# Designing an antibody against a streptococcal YceD protein

The starting design is an antibody Fv that sits across the strands of a YceD family protein from Streptococcus and reaches into the neighbouring loops. All structures and binding outcomes here are computed from models of the complex, not measured.

Target: MKLNIQEIRKQSEGLNFEQTLDLVDDLRARNQEILDVKDILAVGKVQYEDRMYFLDYQLSYTIVLASSRSMEPVELVESYPVTEVFMEGATNHLNQEIVDDDLVLPIENGALDLAESVSDNILL

Starting design: VH: EVQLVQSGAEVKKPGASVKVSCKASGYPRGMPIAHWVRQAPGQGLEWMGRIVIASGTTNYAQKFQGRVTMTRDTSISTAYMELSRLRSDDTAVYYCARNSLDYWGQGTLVTVSS VL: QSVLTQPPSVSEAPRQRVTISCSGSSSIIGGNEVHWYQQLPGKAPKLLIYYNNERPAGVSDRFSGSKSGTSASLAISGLQSEDEADYYCAAVSFSLKSAVFGGGTKLTVL

Here is the predicted structure of the unmutated complex.
Amino acid sequence: MKLNIQEIRKQSEGLNFEQTLDLVDDLRARNQEILDVKDILAVGKVQYEDRMYFLDYQLSYTIVLASSRSMEPVELVESYPVTEVFMEGATNHLNQEIVDDDLVLPIENGALDLAESVSDNILL
Amino acid sequence: EVQLVQSGAEVKKPGASVKVSCKASGYPRGMPIAHWVRQAPGQGLEWMGRIVIASGTTNYAQKFQGRVTMTRDTSISTAYMELSRLRSDDTAVYYCARNSLDYWGQGTLVTVSS
Amino acid sequence: QSVLTQPPSVSEAPRQRVTISCSGSSSIIGGNEVHWYQQLPGKAPKLLIYYNNERPAGVSDRFSGSKSGTSASLAISGLQSEDEADYYCAAVSFSLKSAVFGGGTKLTVL
Repeated sequence: MKLNIQEIRKQSEGLNFEQTLDLVDDLRARNQEILDVKDILAVGKVQYEDRMYFLDYQLSYTIVLASSRSMEPVELVESYPVTEVFMEGATNHLNQEIVDDDLVLPIENGALDLAESVSDNILL
Repeated sequence: EVQLVQSGAEVKKPGASVKVSCKASGYPRGMPIAHWVRQAPGQGLEWMGRIVIASGTTNYAQKFQGRVTMTRDTSISTAYMELSRLRSDDTAVYYCARNSLDYWGQGTLVTVSS
Repeated sequence: QSVLTQPPSVSEAPRQRVTISCSGSSSIIGGNEVHWYQQLPGKAPKLLIYYNNERPAGVSDRFSGSKSGTSASLAISGLQSEDEADYYCAAVSFSLKSAVFGGGTKLTVL
């Protein structure tokens, strides 16, 4: 799921989304202890301000993990807010003096990748 | 998890200034925006302003325009709020909170008395 | 003068249900998501409901939120003495680069 920055900029209070996602194959490839991730839901918005794109959403999912110390899988229900900031050209000269690029994420191909944001936050 | 840890309580005289700090730790992406909110004894929550941490851009509530200054030091993941020309009715607990007001600091009591 | 209006207090018997309202303009409530906070005595506000009706992990399903038109509501079912607190609604507006709070509602469980 990609969020187009031109569409975001058209909306004064931002672009709302409510997305169900299926990321099990990607997540399992990145963490072998993951057996399943169910009911992935991201509800929120992305807003534009002064060359920055602020992504804010509530992330909910059920994760099933293997345990090497137990023969039974562990099932956890998670729900928490996520906030991230993206900048097109994060090393752009206009913002290099006052912007710490460790605090912003790059934008690729004119869109924010919600699936990548969700995957990264689940794996944290 | 994100934790917001504020500086300790302060006692000030009318006419002085106070500077409260708010250090963010835990979550790798940190605190994109810091909001400052205060609460006088027995009163509700009052928004004072916000600062965008990456750029330092600020926006203040009209009531505090001219008396409040919000800054940050990105190298130590810390936001600051300074309130000048203190009056007795500035006695309050001062909170910092993250972008969507989802995580809050523990609060800093500022007492202004003659 | 709060932009968001809440009743100053509500009360109800244990195990009953109470609803706390939050009203505002169509631009503030209609255009923005509403959040709810619980503040226990002597504590910082704690996020209770996010994006009108989402519950963070660790928040009981006795708490629910809704939004319709220019009004938002927090409902608390199965009231317990531990629910005695102040409750605030809030909205963040990016177009105004600001946040607004309701005046707060004191809940008493009789």

Numbering is sequential along each chain, and residues without a VH or VL label belong to the target.

VH Pro32, Ile33 and Val52 gather around Phe54, while VH Arg29 forms salt bridges with Glu84 and Asp120. VL Tyr50 rests on Gln58 and Pro81, VL Tyr51 lies over Val43 and Gly44, and VL Phe94 covers Gln47, Glu49 and Phe54.

## Trial 1

VH Tyr27 to Phe with VH Ala54 to Lys is predicted to weaken binding greatly. VH Tyr27 has no stable contact, while VH Ala54 grazes a hydrophobic patch that includes Met52, Val99 and Leu103. A long, charged lysine may suit that patch badly, but the variant has no reliable pose to confirm this.

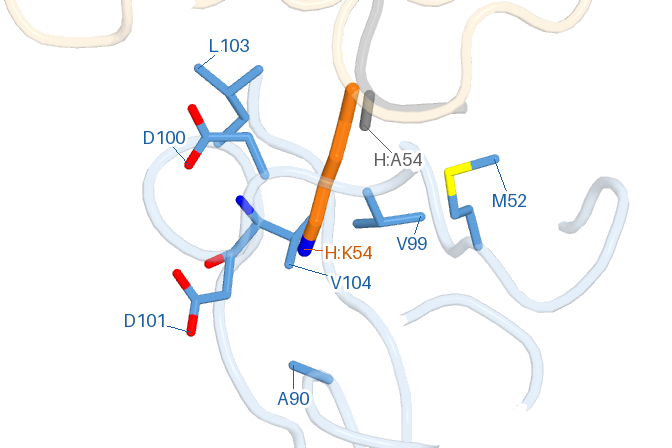
VH Ala54 to Lys on the earlier pose near Met52, Val99 and Leu103, with the old side chain gray, the new one orange and target residues blue. These views use one predicted model apiece and draw its polar contacts as dashes; the text counts only contacts that most of the models share.

## Trial 2

VH Ala54 to Trp with VL Tyr51 to Gln scores far below the starting design. No dependable pose emerges. Tryptophan may crowd the space alanine occupies, and glutamine gives up the ring covering Val43 and Gly44. Either could explain the loss.

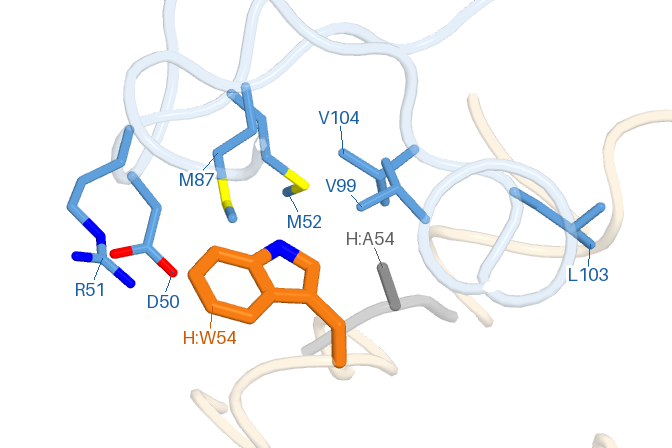
VH Ala54 to Trp near Met52, Val99 and Leu103.

## Trial 3

Combining VH Tyr27 to Trp, VH Ser55 to Asp and VH Asn59 to Asp gives a much poorer predicted binder. Of the original residues, only VH Ser55 reaches the target, brushing Met52, so lost contacts explain little. The new pose is uncertain, though added negative charge may be unwelcome against this acidic target.

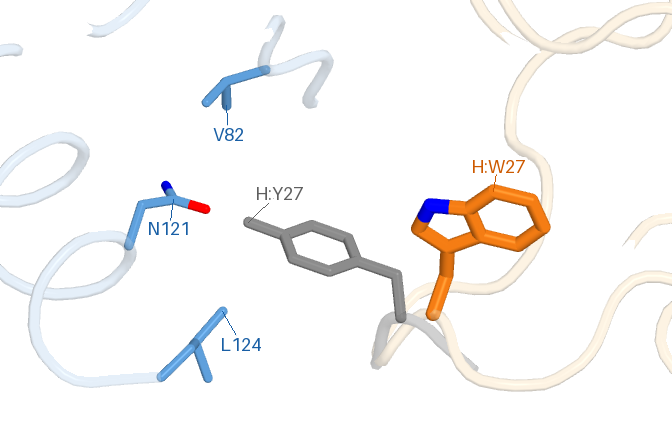
VH Tyr27 to Trp on the earlier pose near Val82, Asn121 and Leu124.

## Trial 4

VH Arg29 to Thr, VH Ser100 to Asp and VH Asp102 to Ser are together predicted to be very harmful. The model cannot place this variant with confidence. Threonine cannot reproduce the arginine's salt bridges, and replacing VH Ser100, which hydrogen-bonds to Asp56, could set acid against acid. The first residue's charge and the second's neutrality may both matter, but VH Asp102 also packs against Pro81, so the cause stays open.

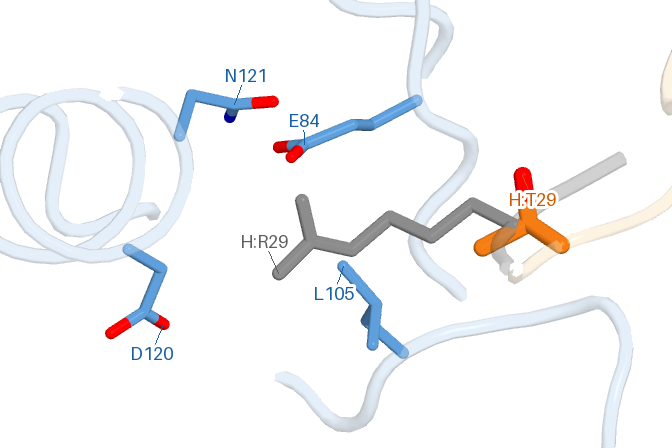
VH Arg29 to Thr on the earlier pose near Glu84, Leu105 and Asp120.

## Trial 5

VH Pro32 to Leu with VL Pro56 to Leu is predicted to strengthen binding. VH Leu32 keeps the proline's contacts with Thr83 and Val85, leaves Phe54, and reaches Glu84 and Leu103. VL Leu56 packs against Pro81, where the proline only skimmed Gln58 and Ser79. Both leucines plausibly bury more nonpolar surface.

Elsewhere, VL Tyr50 and Tyr51 gain hydrogen bonds, while VH Arg29 loses its salt bridge with Asp120. Both changes carry forward into the best design so far.

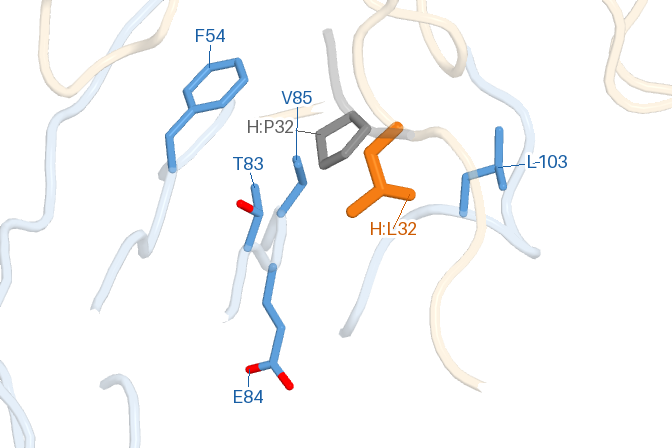
VH Pro32 to Leu among Thr83, Glu84, Val85 and Leu103.

## Trial 6

With VH Gly30 to Thr, VL Ser95 to Asn and VL Leu96 to Phe, the design is expected to be a far weaker binder. Only VL Ser95 had a steady contact, a backbone hydrogen bond to Gln47. Losing glycine's flexibility could distort the VH loop, but without a trustworthy pose the contacts offer no explanation.

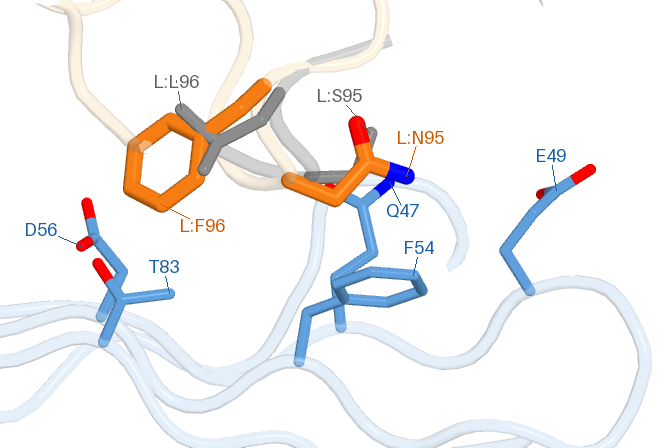
VL Ser95 to Asn and VL Leu96 to Phe on the earlier pose near Gln47, Glu49 and Phe54.

## Trial 7

VH Asp102 to Thr with VL Leu56 to Val scores far below the best design so far. Both original residues pack against Pro81. Afterwards the pose shifts: the threonine hydrogen-bonds to Glu49, and the shorter valine has no lasting contact. Losing the hold on Pro81 probably outweighs the new bond.

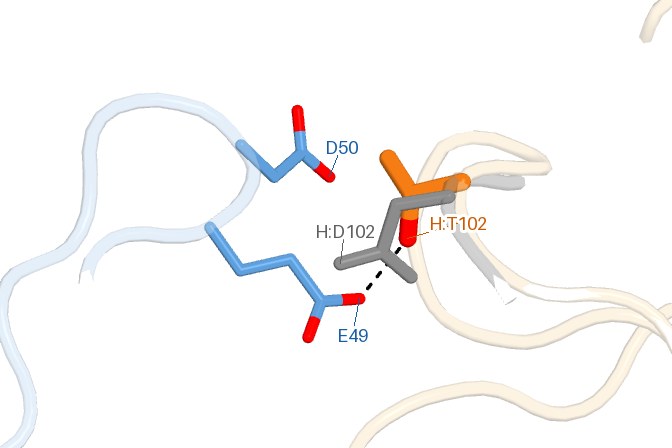
VH Asp102 to Thr near Glu49 and Asp50, with the old binder overlaid on the new pose.

## Trial 8

VH Pro28 to Trp, VL Phe94 to Leu and VL Ser95 to Lys are predicted to weaken binding sharply. VH Pro28 has no steady contact, but VL Phe94 now lies against Gln47 and Asp56, and VL Ser95 bonds to Gln47 through its backbone. The replacements may disturb this loop's fit, although no reliable pose shows how.

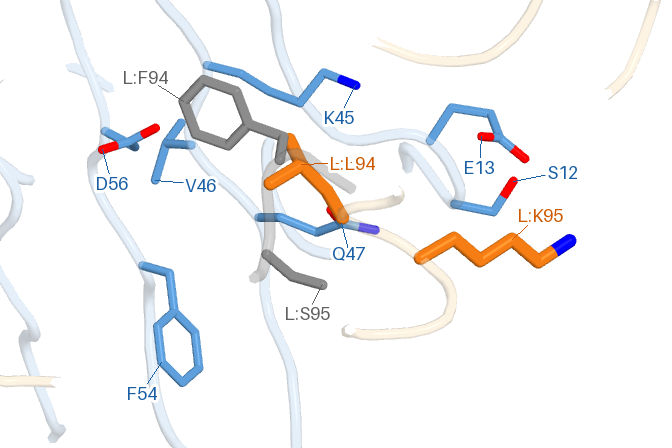
VL Phe94 to Leu and VL Ser95 to Lys on the earlier pose near Lys45, Gln47 and Asp56.

## Trial 9

Pairing VH Leu32 to Met with VL Phe94 to Tyr yields a much poorer predicted binder. The model finds no convincing placement. Flexible methionine may fit against Val85 and Leu103 less snugly, or tyrosine's hydroxyl may lack room near Gln47 and Asp56. Even conservative changes can be costly in prediction.

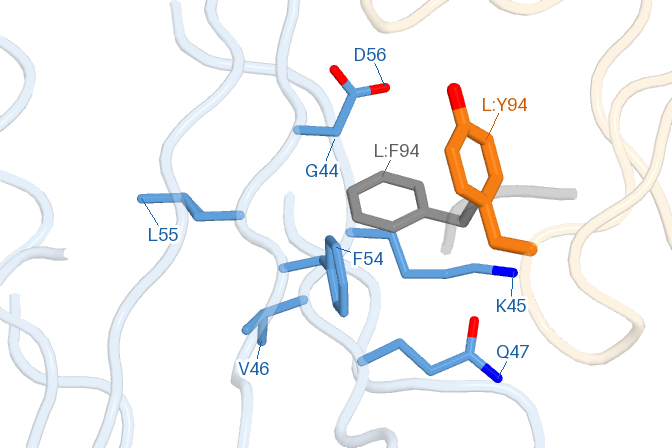
VL Phe94 to Tyr on the earlier pose near Gln47, Phe54 and Asp56.

## Trial 10

VH Thr57 to His, VL Ala57 to Lys and VL Val92 to Gly are together predicted to be helpful. The lysine keeps alanine's packing and its backbone hydrogen bond with Ser79, and adds a salt bridge with Glu78. That is a plausible source of the gain, though it is not tested alone.

The histidine, like the threonine, only brushes Asp50. VL Gly92 makes no steady contact but may let its loop settle, since VL Ser93 gains a hydrogen bond to Gln47 and VL Leu96 gains packing on Gln47 and Glu49. All three changes are kept.

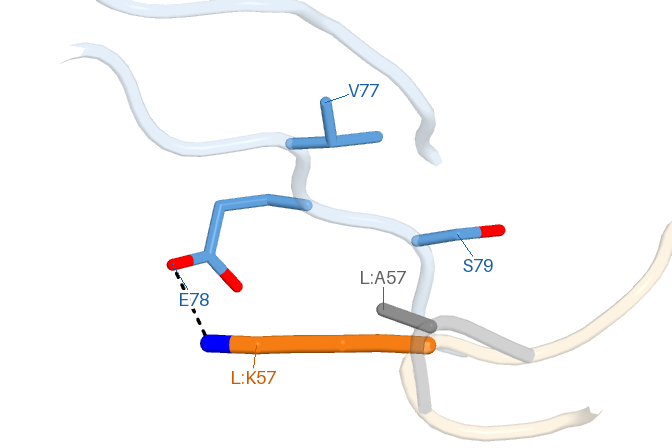
VL Ala57 to Lys beside Val77, Glu78 and Ser79.

## Trial 11

The variant with VL Glu54 to Leu, VL Leu96 to Phe and VL Lys97 to Arg scores above the best design so far. VL Leu54 keeps the contact with Gln58 and adds Val43, replacing an acid with nonpolar packing. VL Phe96 stays on Gln47 and Phe54 but leaves Glu49, which becomes the salt-bridge partner of VL Arg97; the lysine had paired with Glu13.

All three changes carry forward. VL Phe96 also appeared in trial 6, so its effect evidently cannot be read from that one combination.

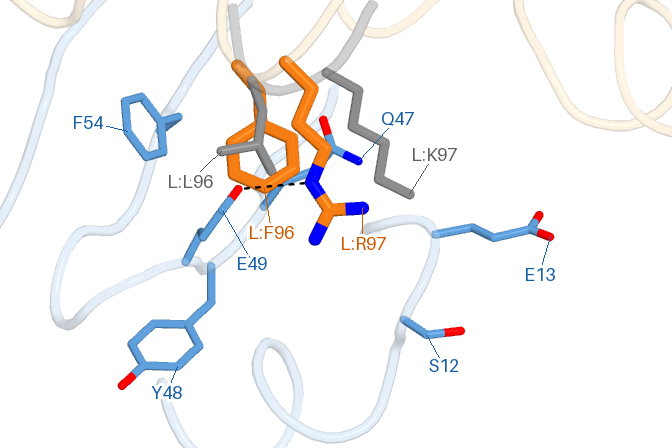
VL Leu96 to Phe and VL Lys97 to Arg near Glu13, Gln47, Glu49 and Phe54.

## Trial 12

VL Leu56 to Phe with VL Phe96 to Trp is expected to make a much weaker binder. The new phenylalanine still packs against Pro81, but the tryptophan loses Gln47 and Phe54, perhaps because it is too bulky. VL Tyr50 also abandons Asp56 and gains contacts with Ser79 and Tyr80.

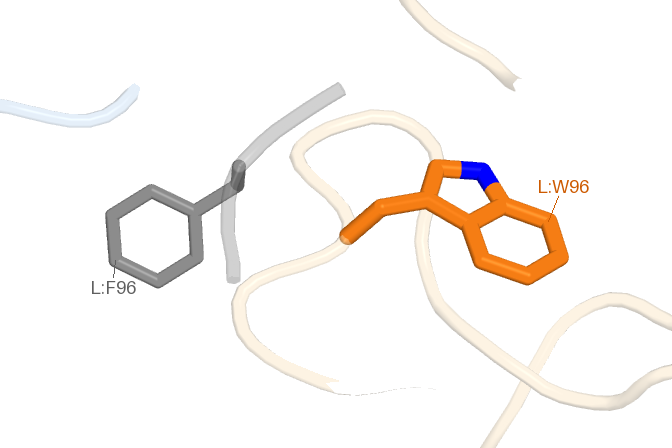
VL Phe96 to Trp, with the old binder overlaid on the new pose and no target residue close enough to draw.

## Trial 13

VH Asn99 to Ser, VL Glu33 to Ile and VL Tyr50 to His are predicted to be strongly harmful in combination. The serine preserves packing on Thr83, but isoleucine cannot form the glutamate's salt bridge with Lys45. Histidine keeps Pro81 and hydrogen-bonds to Gln58, yet loses the tyrosine's bond to Asp56. The pose shifts, possibly because these polar anchors are gone.

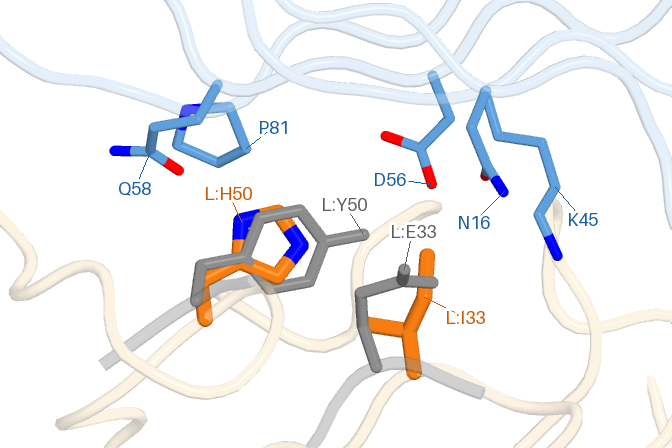
VL Tyr50 to His and VL Glu33 to Ile near Lys45, Asp56, Gln58 and Pro81.

## Trial 14

VL Tyr51 to Glu with VL Phe96 to Tyr scores far below the best design so far. VL Tyr51 covers Val43 and Gly44 and hydrogen-bonds to Asp56 and the Lys45 backbone. Glutamate loses those bonds, makes only glancing contact, and may be repelled by Asp56. VL Tyr96 retains Gln47 but loses Phe54.

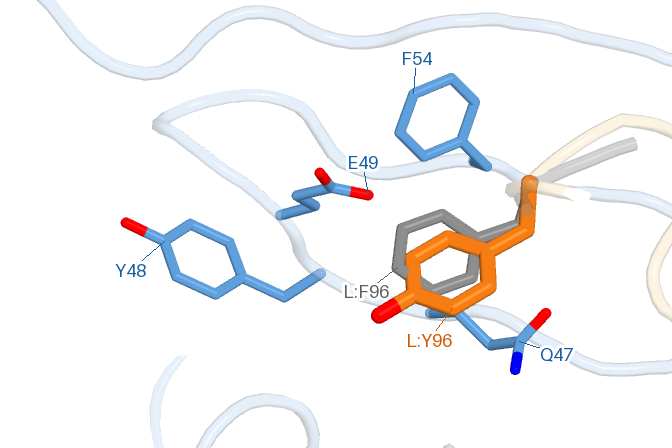
VL Phe96 to Tyr near Gln47, Glu49 and Phe54.

## The final design

The overall best is the design from trial 11, which also carries the changes from trials 5 and 10. It is predicted to bind far more strongly than the start, with a confidently modelled interface.

Final design: VH: EVQLVQSGAEVKKPGASVKVSCKASGYPRGMLIAHWVRQAPGQGLEWMGRIVIASGHTNYAQKFQGRVTMTRDTSISTAYMELSRLRSDDTAVYYCARNSLDYWGQGTLVTVSS VL: QSVLTQPPSVSEAPRQRVTISCSGSSSIIGGNEVHWYQQLPGKAPKLLIYYNNLRLKGVSDRFSGSKSGTSASLAISGLQSEDEADYYCAAGSFSFRSAVFGGGTKLTVL

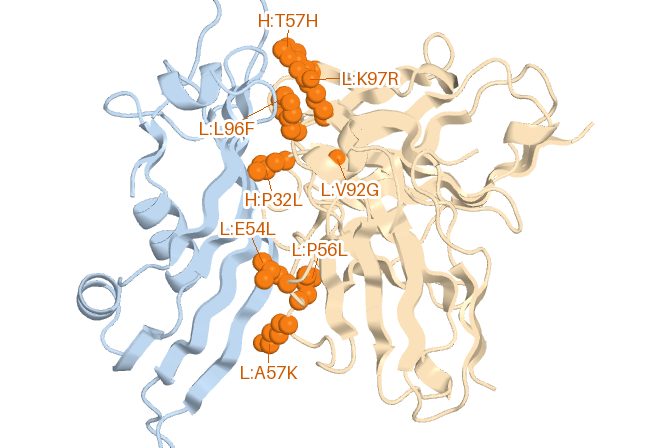
The final complex, with the target pale blue, the binder pale orange and the side chains that differ from the start as orange spheres.

## What this target wants

The predictions favor nonpolar side chains of moderate size on the target's hydrophobic patches: VH Leu32 against Val85 and Leu103, VH Ile33 and Val52 with VL Phe96 around Phe54, VL Leu54 against Val43, and VL Leu56 against Pro81. VL Tyr50 and Tyr51 combine ring packing with hydrogen bonds to Asp56. Around these, the predictions favor complementary charges: VL Lys57 for Glu78, VL Arg97 for Glu49 and VL Glu33 for Lys45.

They disfavor designs with large side chains at VH position 54, new acids near Asp56, replacements for either VL tyrosine or VL Phe94, or rings larger than phenylalanine at VL position 96. Every trial combines changes, so these preferences are inferences from groups of changes.